# A nanobody against an acyl-CoA acyltransferase, mutation by mutation

The surface our nanobody covers on this acyl-CoA acyltransferase is mostly loops, bordered by strands and a little helix. An acidic stretch lies on one side, with aromatic, aliphatic and basic side chains on the other. Every structure and outcome here is a computational prediction, and none comes from an assay.

The target: MSLTIQKVTSYFKDLEKFEELNNEAFPDEERMSIQEMLNLVQSKKIEVSALYDKQQFIGFYVLVIENHIGYILFLAISPEQRSKGYGGKALSLMKKQYPNCQIVLDMETIEDSAPNLQQRILRKQFYLQNGFYETEYLMEYKGLEMEVLCNQKTFQKNEFETLLKNLKIREIPFHLWKK

The starting nanobody: EVQLLESGGGLVQAGDSLRLSCAASGRTFSISAMGWFRQAPGKEREFVAAIRWDSGSTYYADSVKGRFTISRDNAKNTVYLQMNSLKPEDTAIYYCAALGPGPYLRIRKPESYDYWGQGTQVTVSS

Folding the sequences together gives this model.
């Protein structure tokens, strides 16, 4: 298993496969469209990386890189390639590419009333099994409560908060607090 | 950064039609979706309809499906809400809203929207 990256631009050769995965992984009313992502790449606000094993399209991830923080906005593996360790390899590759950054993500909190509770549990277990830690911080965004995970035992809260304040793809302030 | 101006509200009778317009100005390249919400006195603001800016995909509240149609004119940065077969229950202030790109979009939730118009009154008399 040999995972490689191609940066995604408007000339990316597998845009159809990328779009198919984006559509499968995220409902239309909840997702960022391909064109929206390409616009943010062009304005240098995000990086979009396509993942390959040899010539096989595996998936993609979307990062914001700011002041020693790598913030994961999206990570998706093609359905036919899931449960083969590619998700974990993608996280390892991010760490190798940005050795001076702490990788940070947020995810919806695990609540008994959540309509997708099992999916949230499995997603969190995936990150915990792949070198991520609970930070004990919560983030409120547009009426959603998120928990924050990072790939080191010590969370760089101030650096992450600065990244969120500089994030020009969001017009509404984030609120970050410790449980 | 995006200003929204609604027009087209008024007083009509049950069964009538009305067309609302919402013109966007400013940094309109930041729009991922536009929609309409409404608020009757003493009630919470509720979703009516929305349209994705790029794809043109449309979304409706169950209470308005088949009666209301959202459409867009990208050249004018304008969305329209055609409201047919109006009922007294449709009486409300109608707000235009715009949603920028980003993760965790929730096109049906007012909390997700970044920009709001001042509202236009629609009154449907029986």
């Amino acid at each position: 298993m040999s995972l490689t990256i191609q940066k995604v631009t408007s000339y990316f050769k597998d845009l159809e496969k990328f779009e198919e995965l984006n559509n499968e992984a995220f409902p239309d009313e909840e997702r960022m469209s391909i064109q929206e992502m390409l616009n943010l790449v062009q304005s240098k606000k995000i990086e979009v990386s396509a993942l390959y094993d040899k010539q096989q399209f595996i998936g993609f991830y979307v990062l914001v890189i700011e002041n020693h923080i790598g913030y994961i906005l999206f990570l998706a593996i093609s359905p036919e390639q899931r449960s083969k360790g590619y998700g974990g390899k993608a996280l390892s590759l991010m760490k190798k590419q940005y050795p001076n950054c702490q990788i940070v993500l947020d995810m919806e909190t695990i609540e008994d009333s959540a309509p997708n509770l099992q999916q949230r549990i499995l997603r969190k277990q995936f990150y915990l099994q792949n070198g991520f830690y609970e930070t004990e911080y919560l983030m409120e965004y547009k009426g959603l409560e998120m928990e924050v995970l990072c790939n080191q035992k010590t969370f760089q809260k101030n650096e992450f908060e600065t990244l969120l304040k500089n994030l020009k793809i969001r017009e509404i302030p984030f609120h970050l607090w410790k449980k | 950064e995006v200003q929204l101006l609604e027009s087209g509200g008024g007083l009509v009778q049950a069964g009538d039609s009305l067309r609302l317009s919402c013109a966007a100005s400013g940094r309109t390249f930041s729009i991922s979706a536009m929609g309409w919400f409404r608020q009757a006195p003493g009630k919470e603001r509720e979703f009516v309809a929305a349209i994705r800016w790029d794809s043109g995909s449309t979304y409706y509240a169950d209470s308005v499906k088949g009666r209301f149609t959202i459409s867009r004119d990208n050249a004018k940065n304008t969305v329209y809400l055609q409201m047919n077969s109006l009922k007294p229950e449709d009486t409300a202030i109608y707000y235009c809203a715009a949603l920028g790109p980003g993760p965790y979009l929730r096109i049906r939730k007012p909390e997700s929207y970044d920009y709001w118009g001042q509202g236009t009154q629609v009154t449907v008399s029986s």

Residues are numbered sequentially along each chain, with no antibody numbering scheme. Each trial is compared with the template, meaning the best design so far.

## The target's acidic loop

Trial 1 is I107H, in the binder's CDR3, where the isoleucine rests against the target's E29. Predicted binding is much weaker, and the variant has no reliable placement on the target. Histidine is flatter and more polar than isoleucine, but the contacts don't explain so large a change.

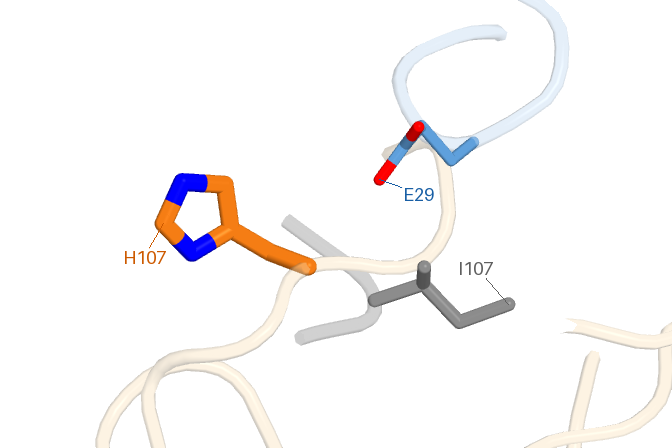
I107H overlaid on the template's pose near target E29, with the old side chain gray, the new one orange and the target blue. In every panel, a dashed line is a polar contact in that particular model; the text follows the consensus of the predictions, so the two can differ.

Trial 2 pairs D54T with Y59K in CDR2. D54 hydrogen-bonds to target S33 and sits near the like charge of target E36, while Y59 hydrogen-bonds to target D28 and lies against E29. The pair is predicted to weaken binding. T54 keeps the bond to S33 without the repulsion, but K59 only grazes D28 and E29. Losing the ring and its hydrogen bond may be the cost, though neither mutation is tested alone.

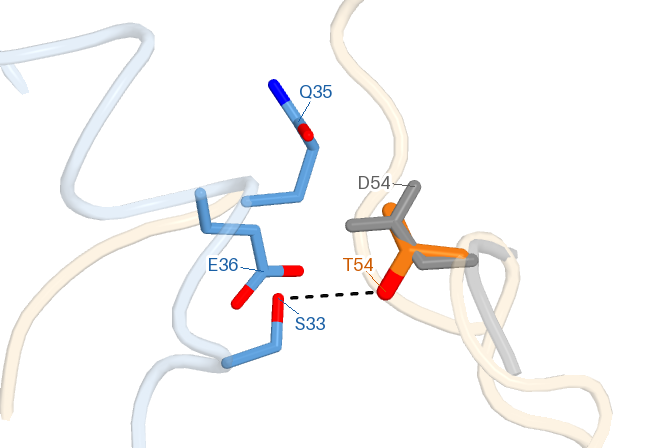
D54T with target S33, Q35 and E36.

## The tip of CDR3 and the target's strands

Trial 3 makes P103Q. This binder proline lightly brushes the target's L73, F74, Y141, I169 and R170. The mutation is predicted to be severely damaging, and no dependable pose emerges. Proline restricts the backbone, so it may be shaping the loop, and a polar glutamine may suit these largely hydrophobic neighbors poorly.

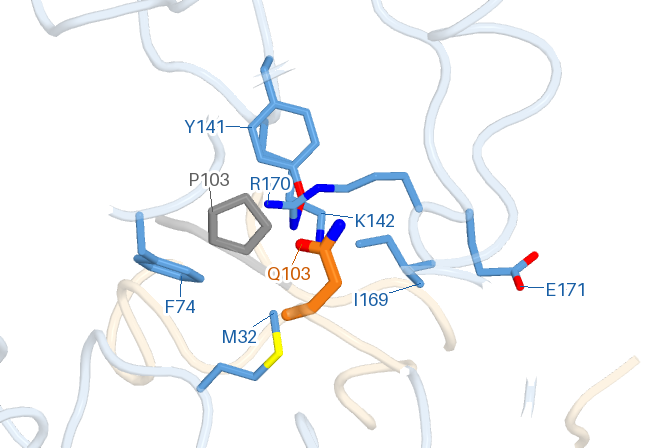
P103Q overlaid on the template's pose, among target M32, F74, Y141, K142, I169, R170 and E171.

Trial 4 combines P103Q with S57V, at a CDR2 serine that just reaches target D28. This variant is predicted to bind far worse, with its position on the target uncertain. P103Q alone does that too, so we learn little about the valine.

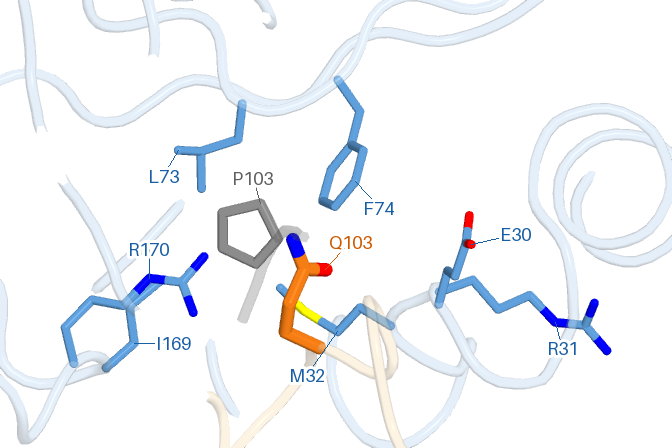
P103Q overlaid on the template's pose, with target E30, R31, M32, L73, F74, I169 and R170.

Trial 5 brings Y104D and Y115N. The binder's Y104 hydrogen-bonds to the side chain and backbone of target D106 and nestles against Y141, L144 and M146. Binder Y115 only skims target E171. The pair is expected to reduce affinity sharply, and there is no trustworthy complex to inspect. Aspartate would give up the ring's packing and put a negative charge beside target D106, a plausible cause, though Y115N may contribute.

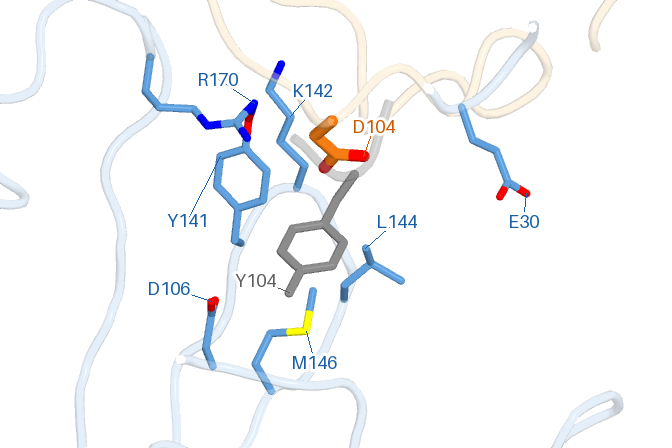
Y104D overlaid on the template's pose, with target E30, D106, Y141, K142, L144, M146 and R170.

Trial 6 makes G102D and S112R. Binder G102 has faint contact with target M32 and R170, and the backbone of binder S112 hydrogen-bonds to target K142. Predicted binding is far weaker, without a settled pose. Both mutations add bulk and charge, and we can't separate their effects.

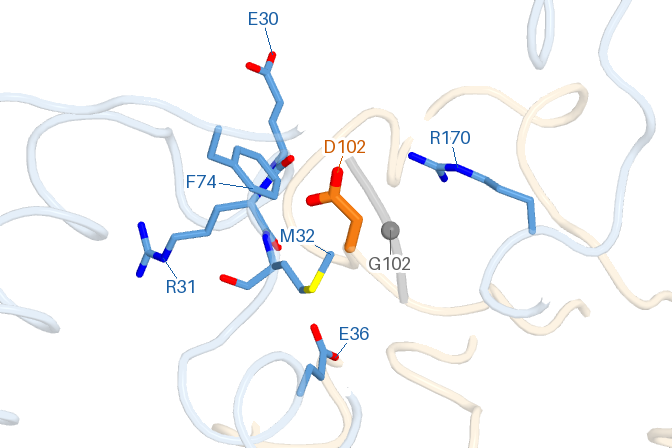
G102D overlaid on the template's pose, with target E30, R31, M32, E36, F74 and R170.

Trial 7 changes that same glycine alone, with G102A. The added methyl group is predicted to be highly damaging, and the binder's placement is again unreliable. Since both substitutions here fare badly, the loop probably needs glycine's small size or its unusual backbone angles.

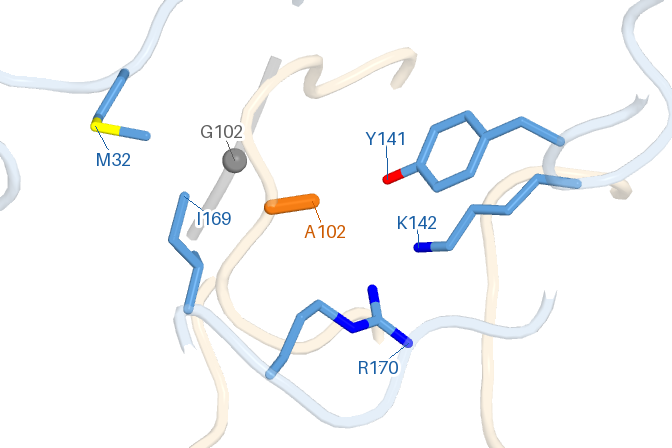
G102A with target M32, Y141, K142, I169 and R170.

Trial 8 is R106P. The binder's arginine hydrogen-bonds to the backbone of target K142 and leans on L144. The variant is predicted to bind much worse and finds no convincing pose. Proline cannot donate a hydrogen bond or reach as far, and it may also distort the loop.

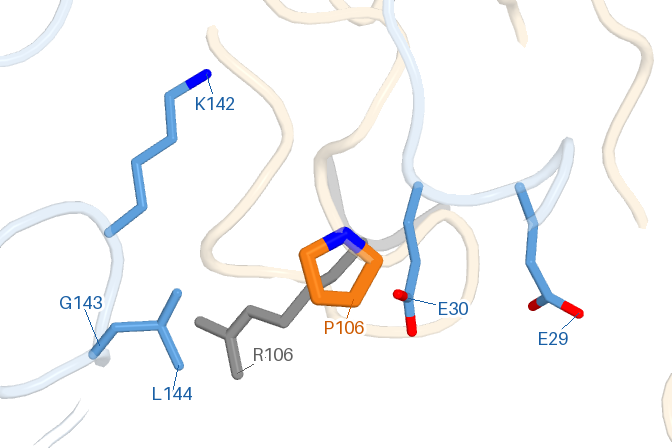
R106P overlaid on the template's pose, with target E29, E30, K142, G143 and L144.

Trial 9 joins P103I and Y104R, replacing the proline near target L73 and the tyrosine bonded to target D106. Together they are predicted to weaken binding greatly, leaving no pose we can rely on. Arginine could in principle pair with the aspartate. The result fits a need for proline at 103, but either mutation could be responsible.

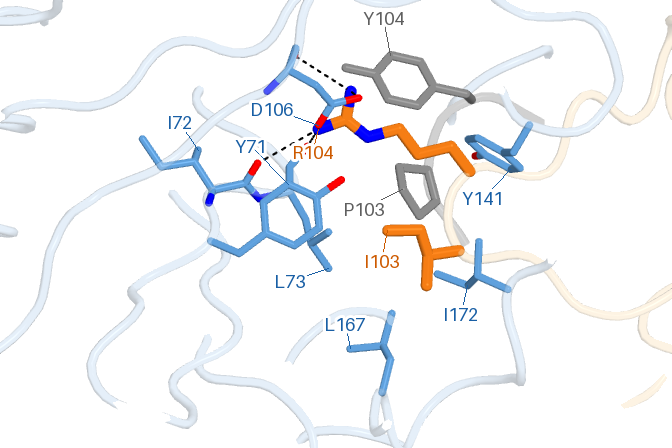
Y104R and P103I with target Y71, I72, L73, D106, Y141, L167 and I172.

## The flanks of CDR3 and the CDR2 edge

Trial 10 is G100L, at a binder glycine with no consistent target contact. The mutation is predicted to be advantageous, and it enters the template. L100 lies against target R170, and binder L105 gains contact with target M32, while binder D54 loses its bond to target S33. Leucine probably offers a nonpolar surface to the arginine's long side chain, and it may steady the loop as well.

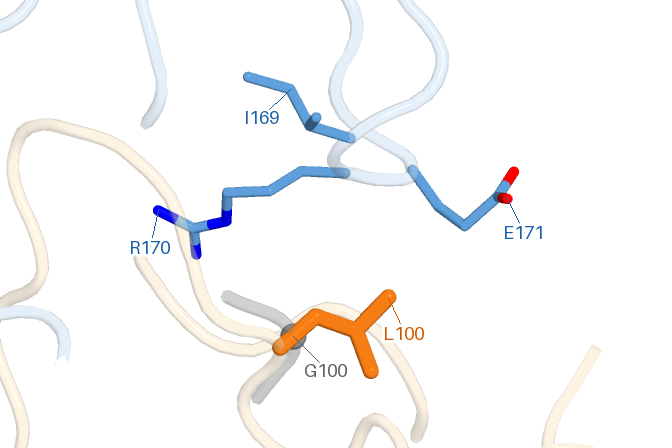
G100L with target I169, R170 and E171.

Trial 11 makes D54E and P101G. In this template, binder D54 remains close to target E36, and binder P101 sits against M32 and E36. The pair is expected to reduce affinity steeply, and no credible pose results. Glutamate might carry its charge nearer to E36, and glycine might loosen CDR3, but we cannot tell which matters.

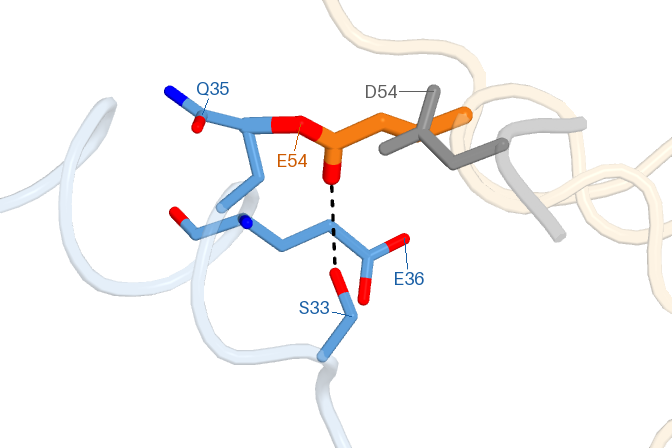
D54E with target S33, Q35 and E36.

Trial 12 pairs L99V with S112A. Binder L99 just grazes target R170, to which binder S112 now hydrogen-bonds through both backbone and side chain. The mutations are predicted to be tolerated, with little change, so the template stays. V99 makes no lasting contact, and the backbone of A112 bonds to target K142 instead. The binder's D54 regains S33 and its L105 shifts from R31 and M32 to E29, while its P103 leaves L73. The serine hydroxyl appears dispensable in this combination.

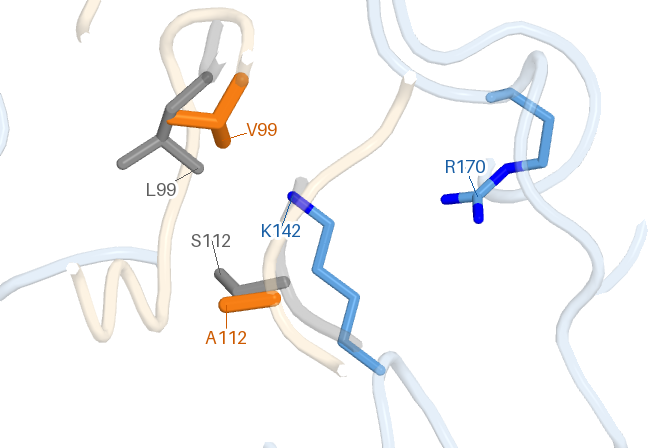
S112A and L99V with target K142 and R170.

## Around the target's D28, E29 and D106

Trial 13 makes Y59K and Y104K. Binder Y59 bonds to target D28 and touches E29, and binder Y104 bonds to the backbone of target D106 amid Y141, L144 and M146. Predicted binding is weaker. K59 touches E29 but lacks the bond to D28. K104 keeps the hydrophobic neighbors and trades the backbone bond for a salt bridge with D106, and binder D54 regains S33. Complementary charge seems not to compensate for losing the rings, though we can't apportion the loss.

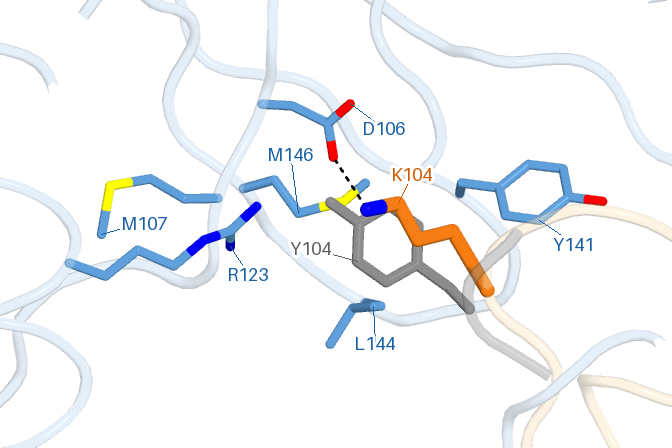
Y104K with target D106, M107, R123, Y141, L144 and M146.

Trial 14 combines Y59H and I107H. The tyrosine contacts target D28 and E29 as before, and the isoleucine rests on E29, with a hydrogen bond between their backbones. The pair is predicted to strengthen binding, and both mutations join the template. H59 keeps the bond to D28 and now packs against both acids, H107 preserves the isoleucine's contacts, and binder D54 recovers S33.

A compact polar ring may suit this acidic loop, but neither histidine can be credited separately. Recall that I107H alone is predicted to be very damaging in the starting design. Its effect may depend on L100 or H59, and the contacts don't show how.

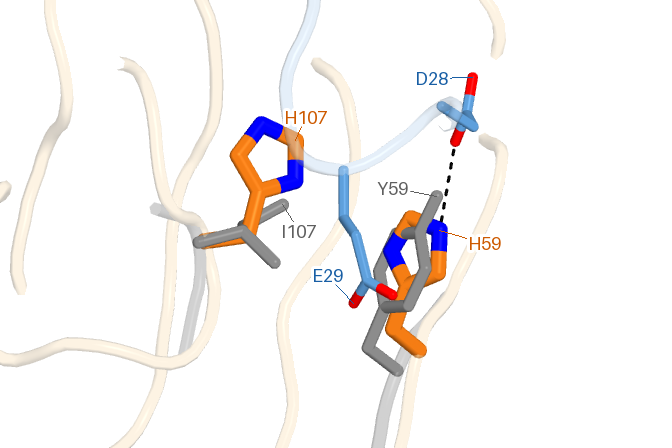
Y59H and I107H with target D28 and E29.

## Around the target's E36 and Y141

Trial 15 is S32R, in CDR1, where the serine hydrogen-bonds to target E36. The variant is predicted to bind worse, and the template stands. R32 does lie against E36 and form a salt bridge, but CDR3 rearranges its contacts. Among other shifts, binder P101 leaves target M32, and binder P103 loses a backbone bond to target R170. The larger side chain may disturb more than its charge repays.

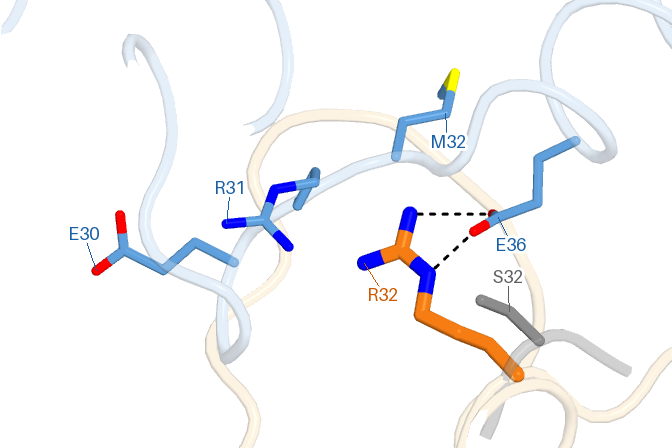
S32R with target E30, R31, M32 and E36.

Trial 16 makes P101A and L105I. Binder P101 rests on target M32 and E36, and binder L105 on E30, R31 and M32. Predicted binding is about the same, and neither is carried forward. A101 keeps E36, I105 keeps E30 and M32, and binder Y104 loses its bond to the backbone of target D106. Similar nonpolar side chains seem to preserve enough of the fit.

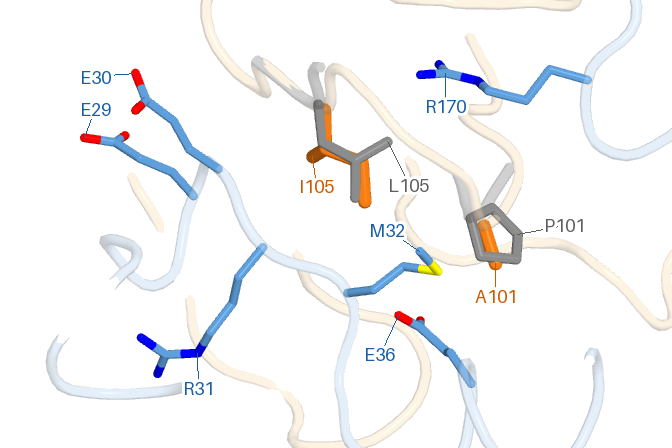
L105I and P101A with target E29, E30, R31, M32, E36 and R170.

Trial 17 is Y104H, replacing the tyrosine that bonds to target D106 and lies against Y141, L144 and M146. It is predicted to be tolerated without a clear gain, so tyrosine stays. H104 keeps those three neighbors and the bond to D106's side chain, though not to its backbone. A bond to target R170 passes from the backbone of binder P103 to that of L100, and binder L105 leaves target R31. A ring that can hydrogen-bond appears to be sufficient here.

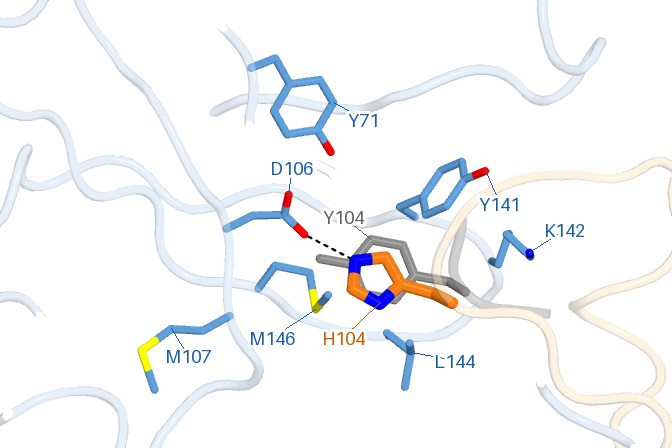
Y104H with target Y71, D106, M107, Y141, K142, L144 and M146.

## The resulting interface

The best design is that of trial 14, carrying Y59H, G100L and I107H. It is predicted to bind far better than the start, with moderate confidence in the modelled interface.

Its sequence: EVQLLESGGGLVQAGDSLRLSCAASGRTFSISAMGWFRQAPGKEREFVAAIRWDSGSTHYADSVKGRFTISRDNAKNTVYLQMNSLKPEDTAIYYCAALLPGPYLRHRKPESYDYWGQGTQVTVSS

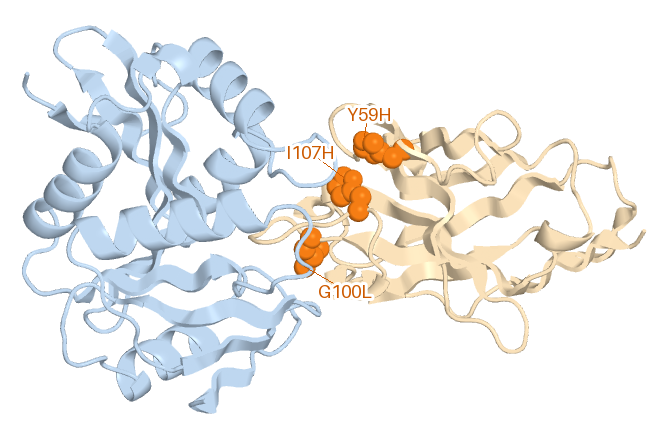
The final complex, with the target pale blue, the binder pale orange and the side chains that differ from the start as orange spheres.

What does this target want? Along its acidic stretch, the predictions favor a small hydrogen-bonding serine at binder position 32 and histidines at 59 and 107, taken together on the L100 background. The binder's R52 forms salt bridges with target D28 and E36, and its R108 with E29, though neither is varied here.

In CDR3, the predictions favor keeping G102, P103 and R106, with tyrosine or histidine at 104 facing target D106 and its hydrophobic neighbors. Nonpolar side chains suit 101 and 105. Leucine is favored over glycine at 100, although its contact with target R170 is not a steady feature of the final model. That arginine and target K142 are held by the binder's D114 and the backbone of S112.

The predictions argue against enlarging G102, replacing P103 or putting proline at 106. They also discourage adding charge just because the target carries the opposite one: every variant with arginine at 32, lysine at 59, or either at 104 is predicted to bind worse than its template.